User: The target is a DUF3168 domain-containing protein.

Target sequence: MLLSEVREYLKTKIECPQWYIGKIDATKEQCIGIYSIRGPRNHIALGGLENTSYSTKAISILVHWGKNANIAEQKAQEVFNVLFGQDAVIGGKRVIDFKMITTEPIGVGTDKNNIYEYVIEVNIIHER

Starting nanobody, numbered sequentially along the chain: EVQLVESGGGLVQAGGSLRLSCVASGITYPLKYMAWYRQPPGNERDWVATILGDRTDYADSVKGRFTVSRDNAKNTLYLQMNSLEPEDTATYYCWDQFEDIWGQGTLVTVSS

Here is the predicted structure of the unmutated complex.
Amino acid sequence: MLLSEVREYLKTKIECPQWYIGKIDATKEQCIGIYSIRGPRNHIALGGLENTSYSTKAISILVHWGKNANIAEQKAQEVFNVLFGQDAVIGGKRVIDFKMITTEPIGVGTDKNNIYEYVIEVNIIHER
Amino acid sequence: EVQLVESGGGLVQAGGSLRLSCVASGITYPLKYMAWYRQPPGNERDWVATILGDRTDYADSVKGRFTVSRDNAKNTLYLQMNSLEPEDTATYYCWDQFEDIWGQGTLVTVSS
Repeated sequence: MLLSEVREYLKTKIECPQWYIGKIDATKEQCIGIYSIRGPRNHIALGGLENTSYSTKAISILVHWGKNANIAEQKAQEVFNVLFGQDAVIGGKRVIDFKMITTEPIGVGTDKNNIYEYVIEVNIIHER
Repeated sequence: EVQLVESGGGLVQAGGSLRLSCVASGITYPLKYMAWYRQPPGNERDWVATILGDRTDYADSVKGRFTVSRDNAKNTLYLQMNSLEPEDTATYYCWDQFEDIWGQGTLVTVSS
């Protein structure tokens, strides 16, 4: 499953002026970046059951959303809600579960331009 | 250009403590999502600890002994390592999720 396929799915659910893969342009007031979880091991946190018929795509979503804390939190919650508990087909593959590793959007403060940012971490369990 | 530089490694006896530092330079805003990894001699890098906003998570092998923290005013990530065991001997690396960069590593040797 590609990050670009995840982006295209999210674009059908979420109004956002600019989407990024593996980076953001922090000069934008409103954008969403989609990242693989990287390193020698993709993810060690709360373990899901391994299933040989399915694969896992571990991602982080960075919501970079303006100078109003309430609007940014609401947007981050909107992104969380289009994943948690939803049925989906992404890149022609059925999603079995969106395993939310963060049980809510995690606020990470503002950047130097005073733009509020939130992180959502999810394991996408999908058919092979 | 963002760079990560680890320090604070060294030789310590079992049961001892060390504090590792990871200083980020060239960064334009606070550290968001950082992790510590370690690579024992001749082995793969293993995840140790993660900090994401105010949330911290630890590998089971270090839980209760290691504490990750950060000081955004200094752009520095810390790893406080207590009750060190010979199995903790490794090169320790910091990693930034969103910049996808690694530090050069700092060697920790725990003697029995």

All structures and binding changes here are computational predictions, not laboratory measurements.

What does F98L do to the nanobody?

Model: It is predicted to be very harmful. In the parent, F98 in CDR3 rests against the target's Y35, L62 and V119, a largely hydrophobic patch on its strands. With leucine, no reliable complex emerges. Leucine is also hydrophobic but is smaller and lacks a flat ring, so it probably covers the patch less well.

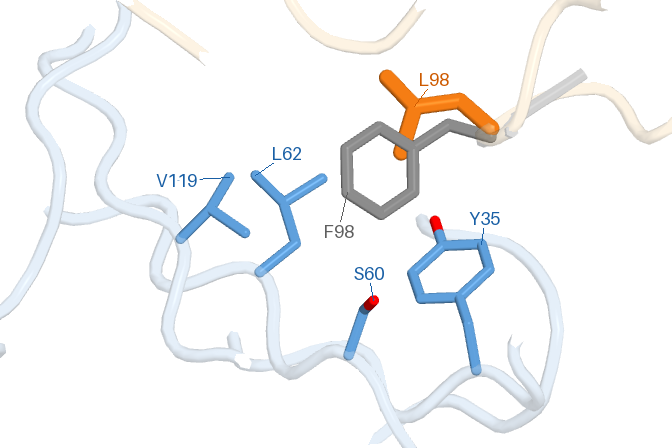
F98L near target Y35, L62 and V119, with the old side chain gray, the new one orange and target residues blue. Only one of the repeated predictions is pictured each time, with dashes for its possible hydrogen bonds; the text goes by what most predictions agree on, which may be fewer bonds.

User: How about Y29T in CDR1?

Model: This change is predicted to be harmless, with no real gain either. The binder's Y29 has no consistent partner in the starting design, while threonine leans against target D111. Exchanging a large ring for a small polar group seems to matter little here, and the parent keeps Y29.

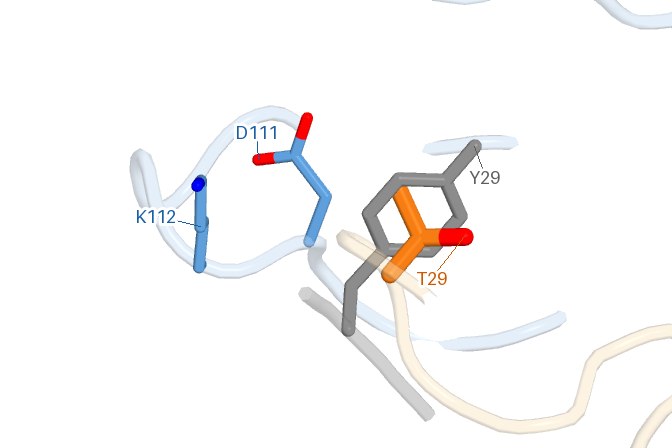
Y29T beside target D111 and K112.

User: What happens with F98W?

Model: Tryptophan is predicted to be severely harmful, leaving the binder's placement uncertain. It preserves aromatic character, but its double ring may be too bulky for the space that phenylalanine fills against target Y35, L62 and V119.

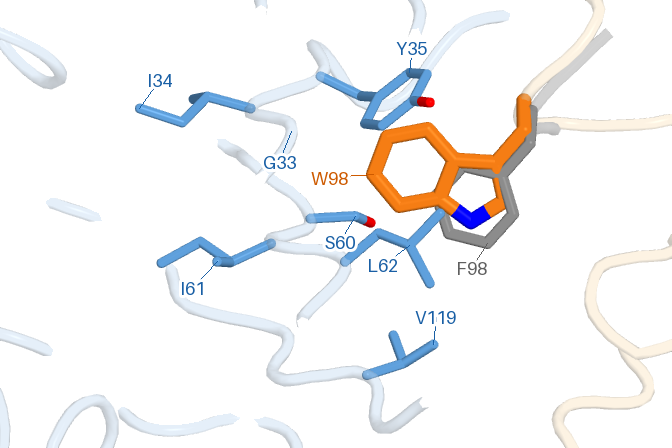
F98W among target Y35, S60, L62 and V119.

User: And K32Y?

Model: The prediction is that it is very harmful. K32, in the binder's CDR1, lies against target V108 and forms a salt bridge with E117. Lysine suits both partners, with a hydrocarbon stem and a positive tip. Tyrosine cannot make that charge pair, which may be why the variant has no dependable binding mode.

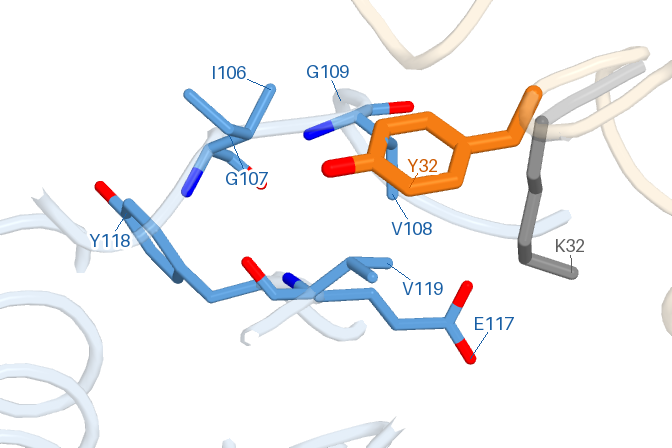
K32Y near target V108, E117 and V119.

User: How does F98V fare?

Model: Valine is also predicted to be very harmful, and no convincing complex forms. Short and branched close to the backbone, it probably cannot span target Y35, L62 and V119 as the parent's ring does. Hydrophobicity alone appears insufficient.

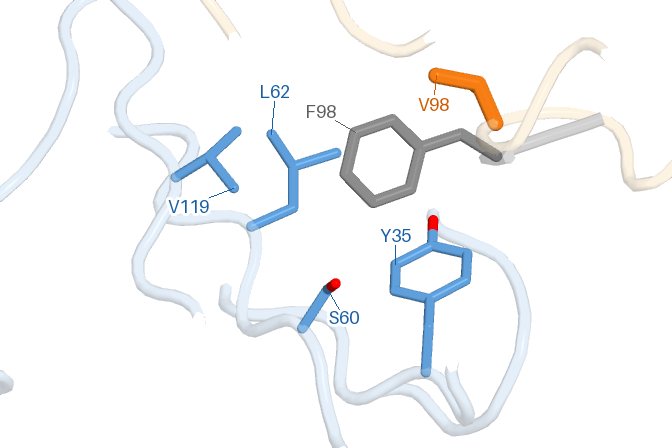
F98V with target Y35, L62 and V119.

User: What about W95Y, also in CDR3?

Model: That change is predicted to be strongly harmful. The parent's W95 lies against R38 on a target loop, and tryptophan's broad, electron-rich face is a good general partner for arginine. Tyrosine offers a smaller face, a possible reason why this variant cannot be placed with confidence.

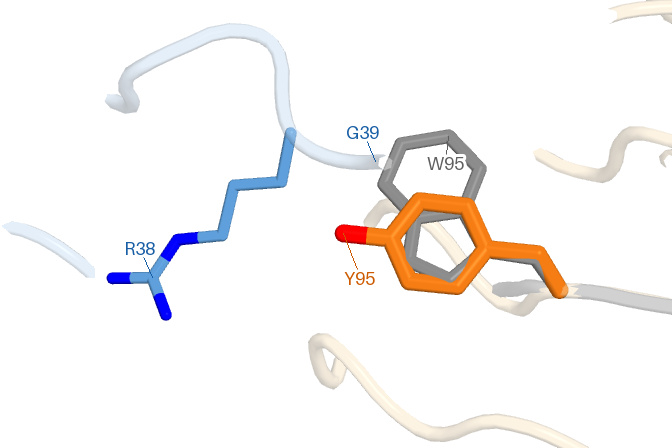
W95Y next to target R38 and G39.

User: What is the effect of K32I?

Model: A very harmful one is predicted, again with no settled binding mode. Isoleucine could in principle pack against target V108, but it cannot replace lysine's salt bridge with E117. Both replacements at binder position 32 remove the positive charge, suggesting that the charge and its reach matter.

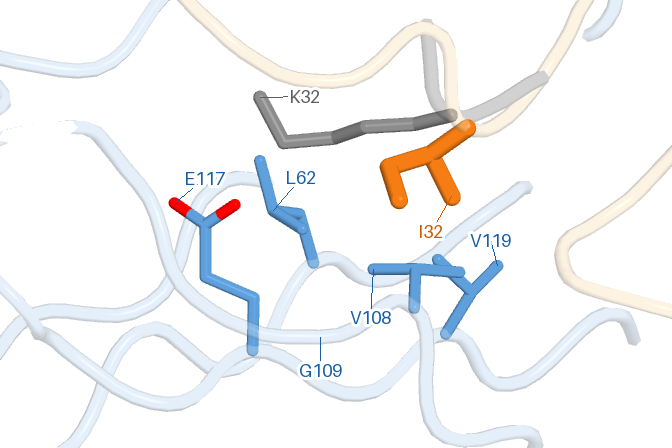
K32I near target V108, E117 and V119.

User: How does F98Y compare with the parent?

Model: It is predicted to be very harmful, although it adds only a hydroxyl. No trustworthy complex shows where that group goes. Near target Y35, L62 and V119, it might crowd its neighbors or be buried without a hydrogen-bond partner.

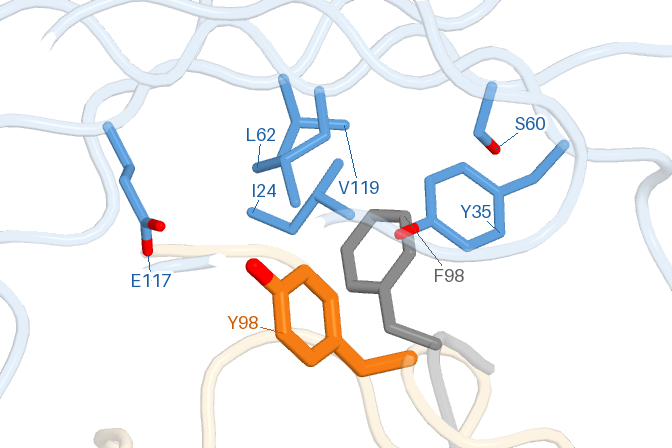
F98Y among target Y35, L62, E117 and V119.

User: What does Y33D do?

Model: Aspartate here is predicted to be highly harmful. Y33, in the binder's CDR1, packs against target V119 and E121 and hydrogen-bonds to E121. The change puts a short, negative side chain near that negative glutamate, so repulsion is a plausible reason why the binder finds no clear position.

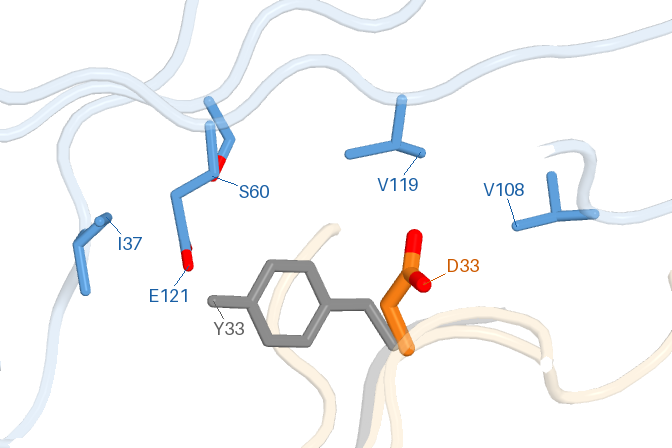
Y33D near target S60, V119 and E121.

User: And F98S?

Model: Serine is predicted to be very harmful as well. Small and polar, it offers almost nothing to cover target Y35, L62 and V119, and the complex becomes uncertain. Smaller, larger and more polar replacements all fare badly, which points to a close fit around phenylalanine.

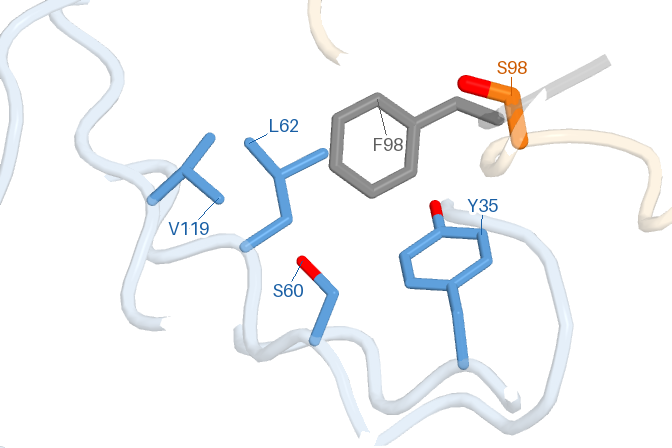
F98S with target Y35, L62 and V119.

User: What about its neighbor, with Q97S?

Model: This variant is predicted to be very harmful. The parent's Q97, in CDR3, hydrogen-bonds to the backbone of S36 on a target strand. Serine can form hydrogen bonds too, but may be too short to reach, and the prediction yields no reliable arrangement.

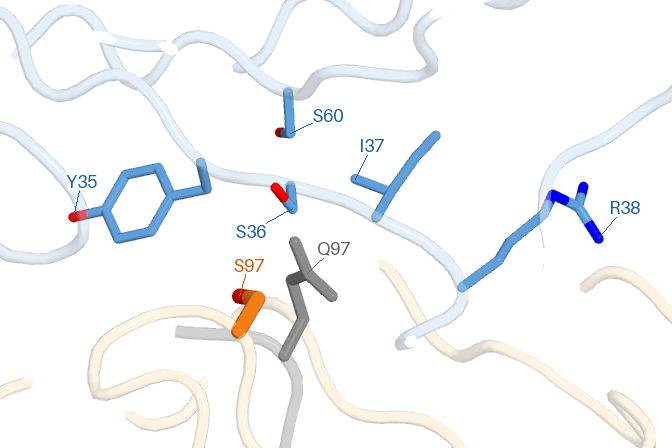
Q97S beside target Y35, S36 and I37.

User: How does Q97L turn out?

Model: Leucine is likewise predicted to be very harmful, with no credible complex. It is closer to glutamine in size, but its side chain cannot hydrogen-bond to the backbone of target S36. Together, the two variants suggest that this position needs both length and a polar end.

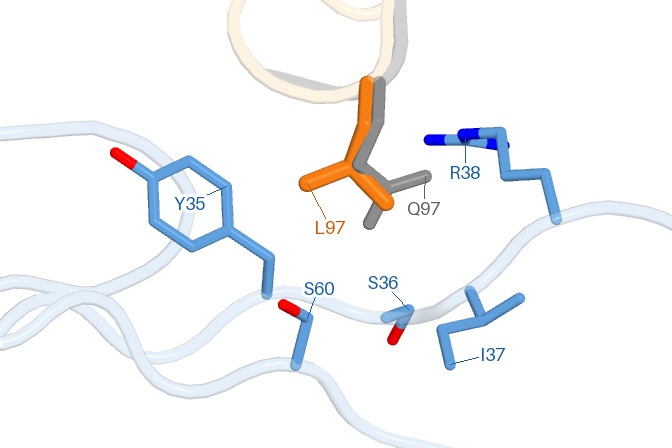
Q97L beside target Y35, S36 and I37.

User: What happens with L52I in CDR2?

Model: It is predicted to be helpful, and this variant becomes the parent. Leucine and isoleucine both pack against I106 and V119 on the target's strands, so the contacts alone do not explain the gain. Isoleucine branches nearer the backbone and may fit this hydrophobic surface more snugly.

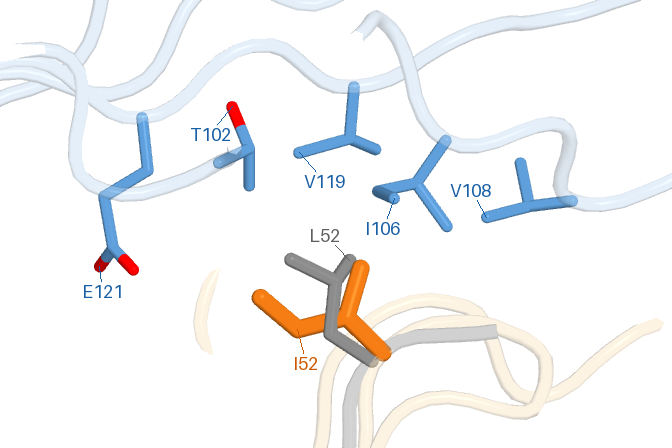
L52I near target I106, V108 and V119.

User: What does R55Y do on that parent?

Model: The change is predicted to be harmful. R55, in the binder's CDR2, hydrogen-bonds to the backbone of target I101 and touches T102. In the variant, the binder sits differently, with Y55 against target Y54 and I96. Arginine's long polar side chain may help hold the original orientation. The parent keeps R55.

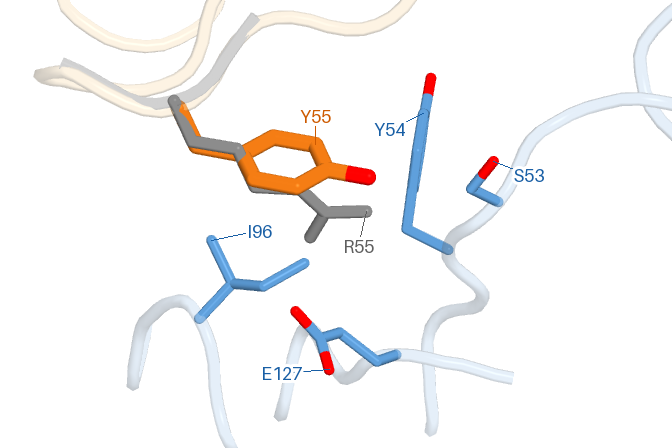
R55Y with target S53, Y54, I96 and E127.

User: And Y33E?

Model: Glutamate is predicted to be very harmful, and the binder's position is left unresolved. The parent's Y33 touches target V119 and hydrogen-bonds to E121. Glutamate reaches farther than aspartate but brings the same negative charge, supporting the inference that an acid is unwelcome opposite E121.

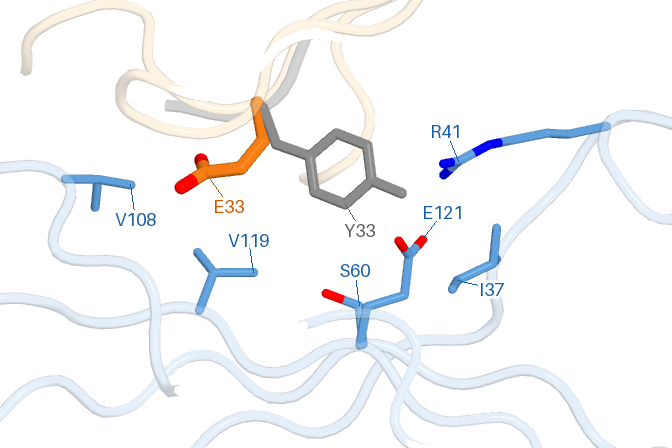
Y33E near target R41, V119 and E121.

User: How does D100S fare?

Model: This one is predicted to be helpful, so it joins L52I in the parent. D100, in the binder's CDR3, packs against target R38 and forms a salt bridge with it, whereas serine has no lasting target contact. The contacts do not account for the improvement. One possibility is that the charge pair does not repay the cost of stripping water from the aspartate.

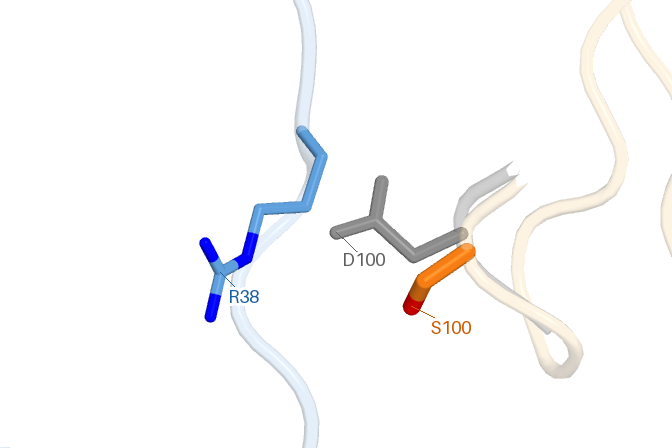
D100S beside target R38.

User: What about Y33R?

Model: Arginine is predicted to be helpful, and it is carried forward with L52I and D100S. In the parent, Y33 hydrogen-bonds to target R41 and E121 and packs against S60, V119 and E121. R33 trades these for a salt bridge with E121. Charge complementarity would explain both this gain and the harm from the two acids.

Other contacts shift too. The binder's Y37 packs against target R38 instead of P40, I52 reaches target E121, and binder E99 forms a salt bridge with target K23, while Q97 loses a hydrogen bond to target S60. The benefit may therefore extend beyond the new pair at position 33.

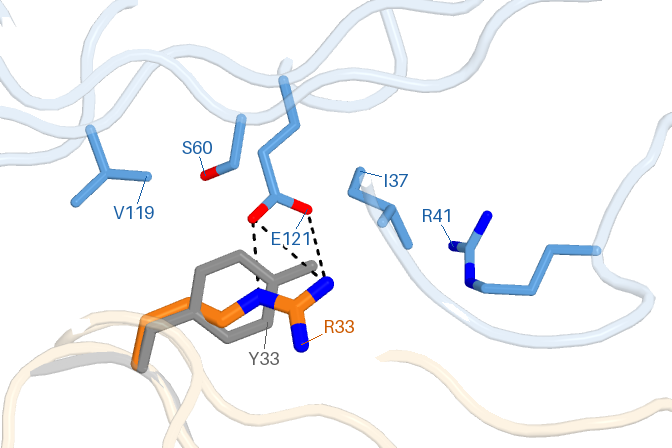
Y33R near target R41, S60, V119 and E121.

User: What does G53R do?

Model: It is predicted to be very harmful, so the parent stays as it is. G53, in the binder's CDR2, only grazes target G107 and V108. Arginine packs against target I106 and hydrogen-bonds to the backbone of G107, and binder R55 picks up target E104. However, K32 stops packing against target E117, and the salt bridge between binder E99 and target K23 disappears. The bulky side chain may nudge the binder out of its best fit, or the loop may need glycine's flexibility.

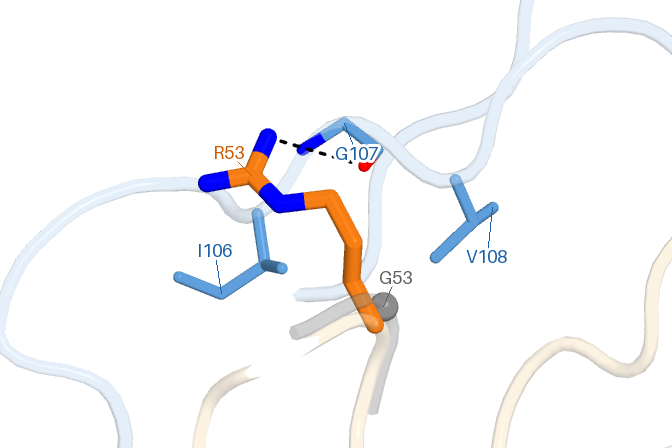
G53R beside target I106, G107 and V108.

User: Which design is best overall?

Model: The one combining L52I, D100S and Y33R. It is predicted to be a large improvement over the start, and its interface is modelled with confidence.

Final nanobody: EVQLVESGGGLVQAGGSLRLSCVASGITYPLKRMAWYRQPPGNERDWVATIIGDRTDYADSVKGRFTVSRDNAKNTLYLQMNSLEPEDTATYYCWDQFESIWGQGTLVTVSS

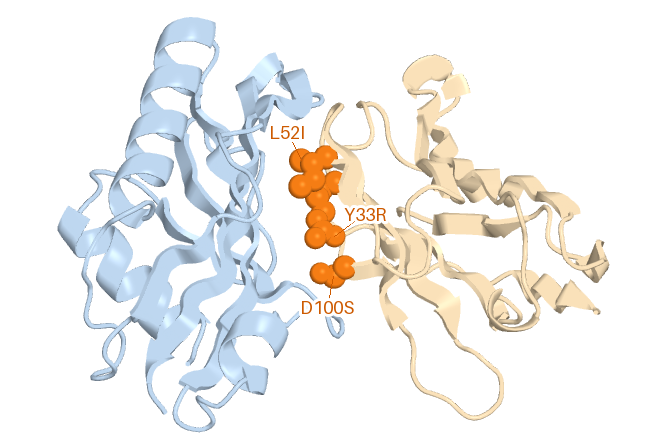
The whole final complex, with the target pale blue, the binder pale orange and the side chains that differ from the start as orange spheres.

User: What does this target want from a binder?

Model: The predictions favor closely fitted hydrophobic side chains on its strands, with positive charges facing the nearby glutamates. Binder position 98 calls for phenylalanine against target Y35, L62 and V119, and position 52 does better with isoleucine than leucine against target I106 and V119. The binder's K32 pairs with target E117, and R33 with E121.

They also favor keeping the binder's Q97 for its hydrogen bond to the backbone of target S36, W95 against target R38, and R55 near target T102. Position 100 does better with serine than aspartate despite losing a salt bridge, and position 29 accepts tyrosine or threonine.

The changes to avoid, by these predictions, are an acid at binder position 33, loss of the positive charge at 32, arginine in place of G53, tyrosine at 55, and even conservative-looking replacements at 95, 97 or 98.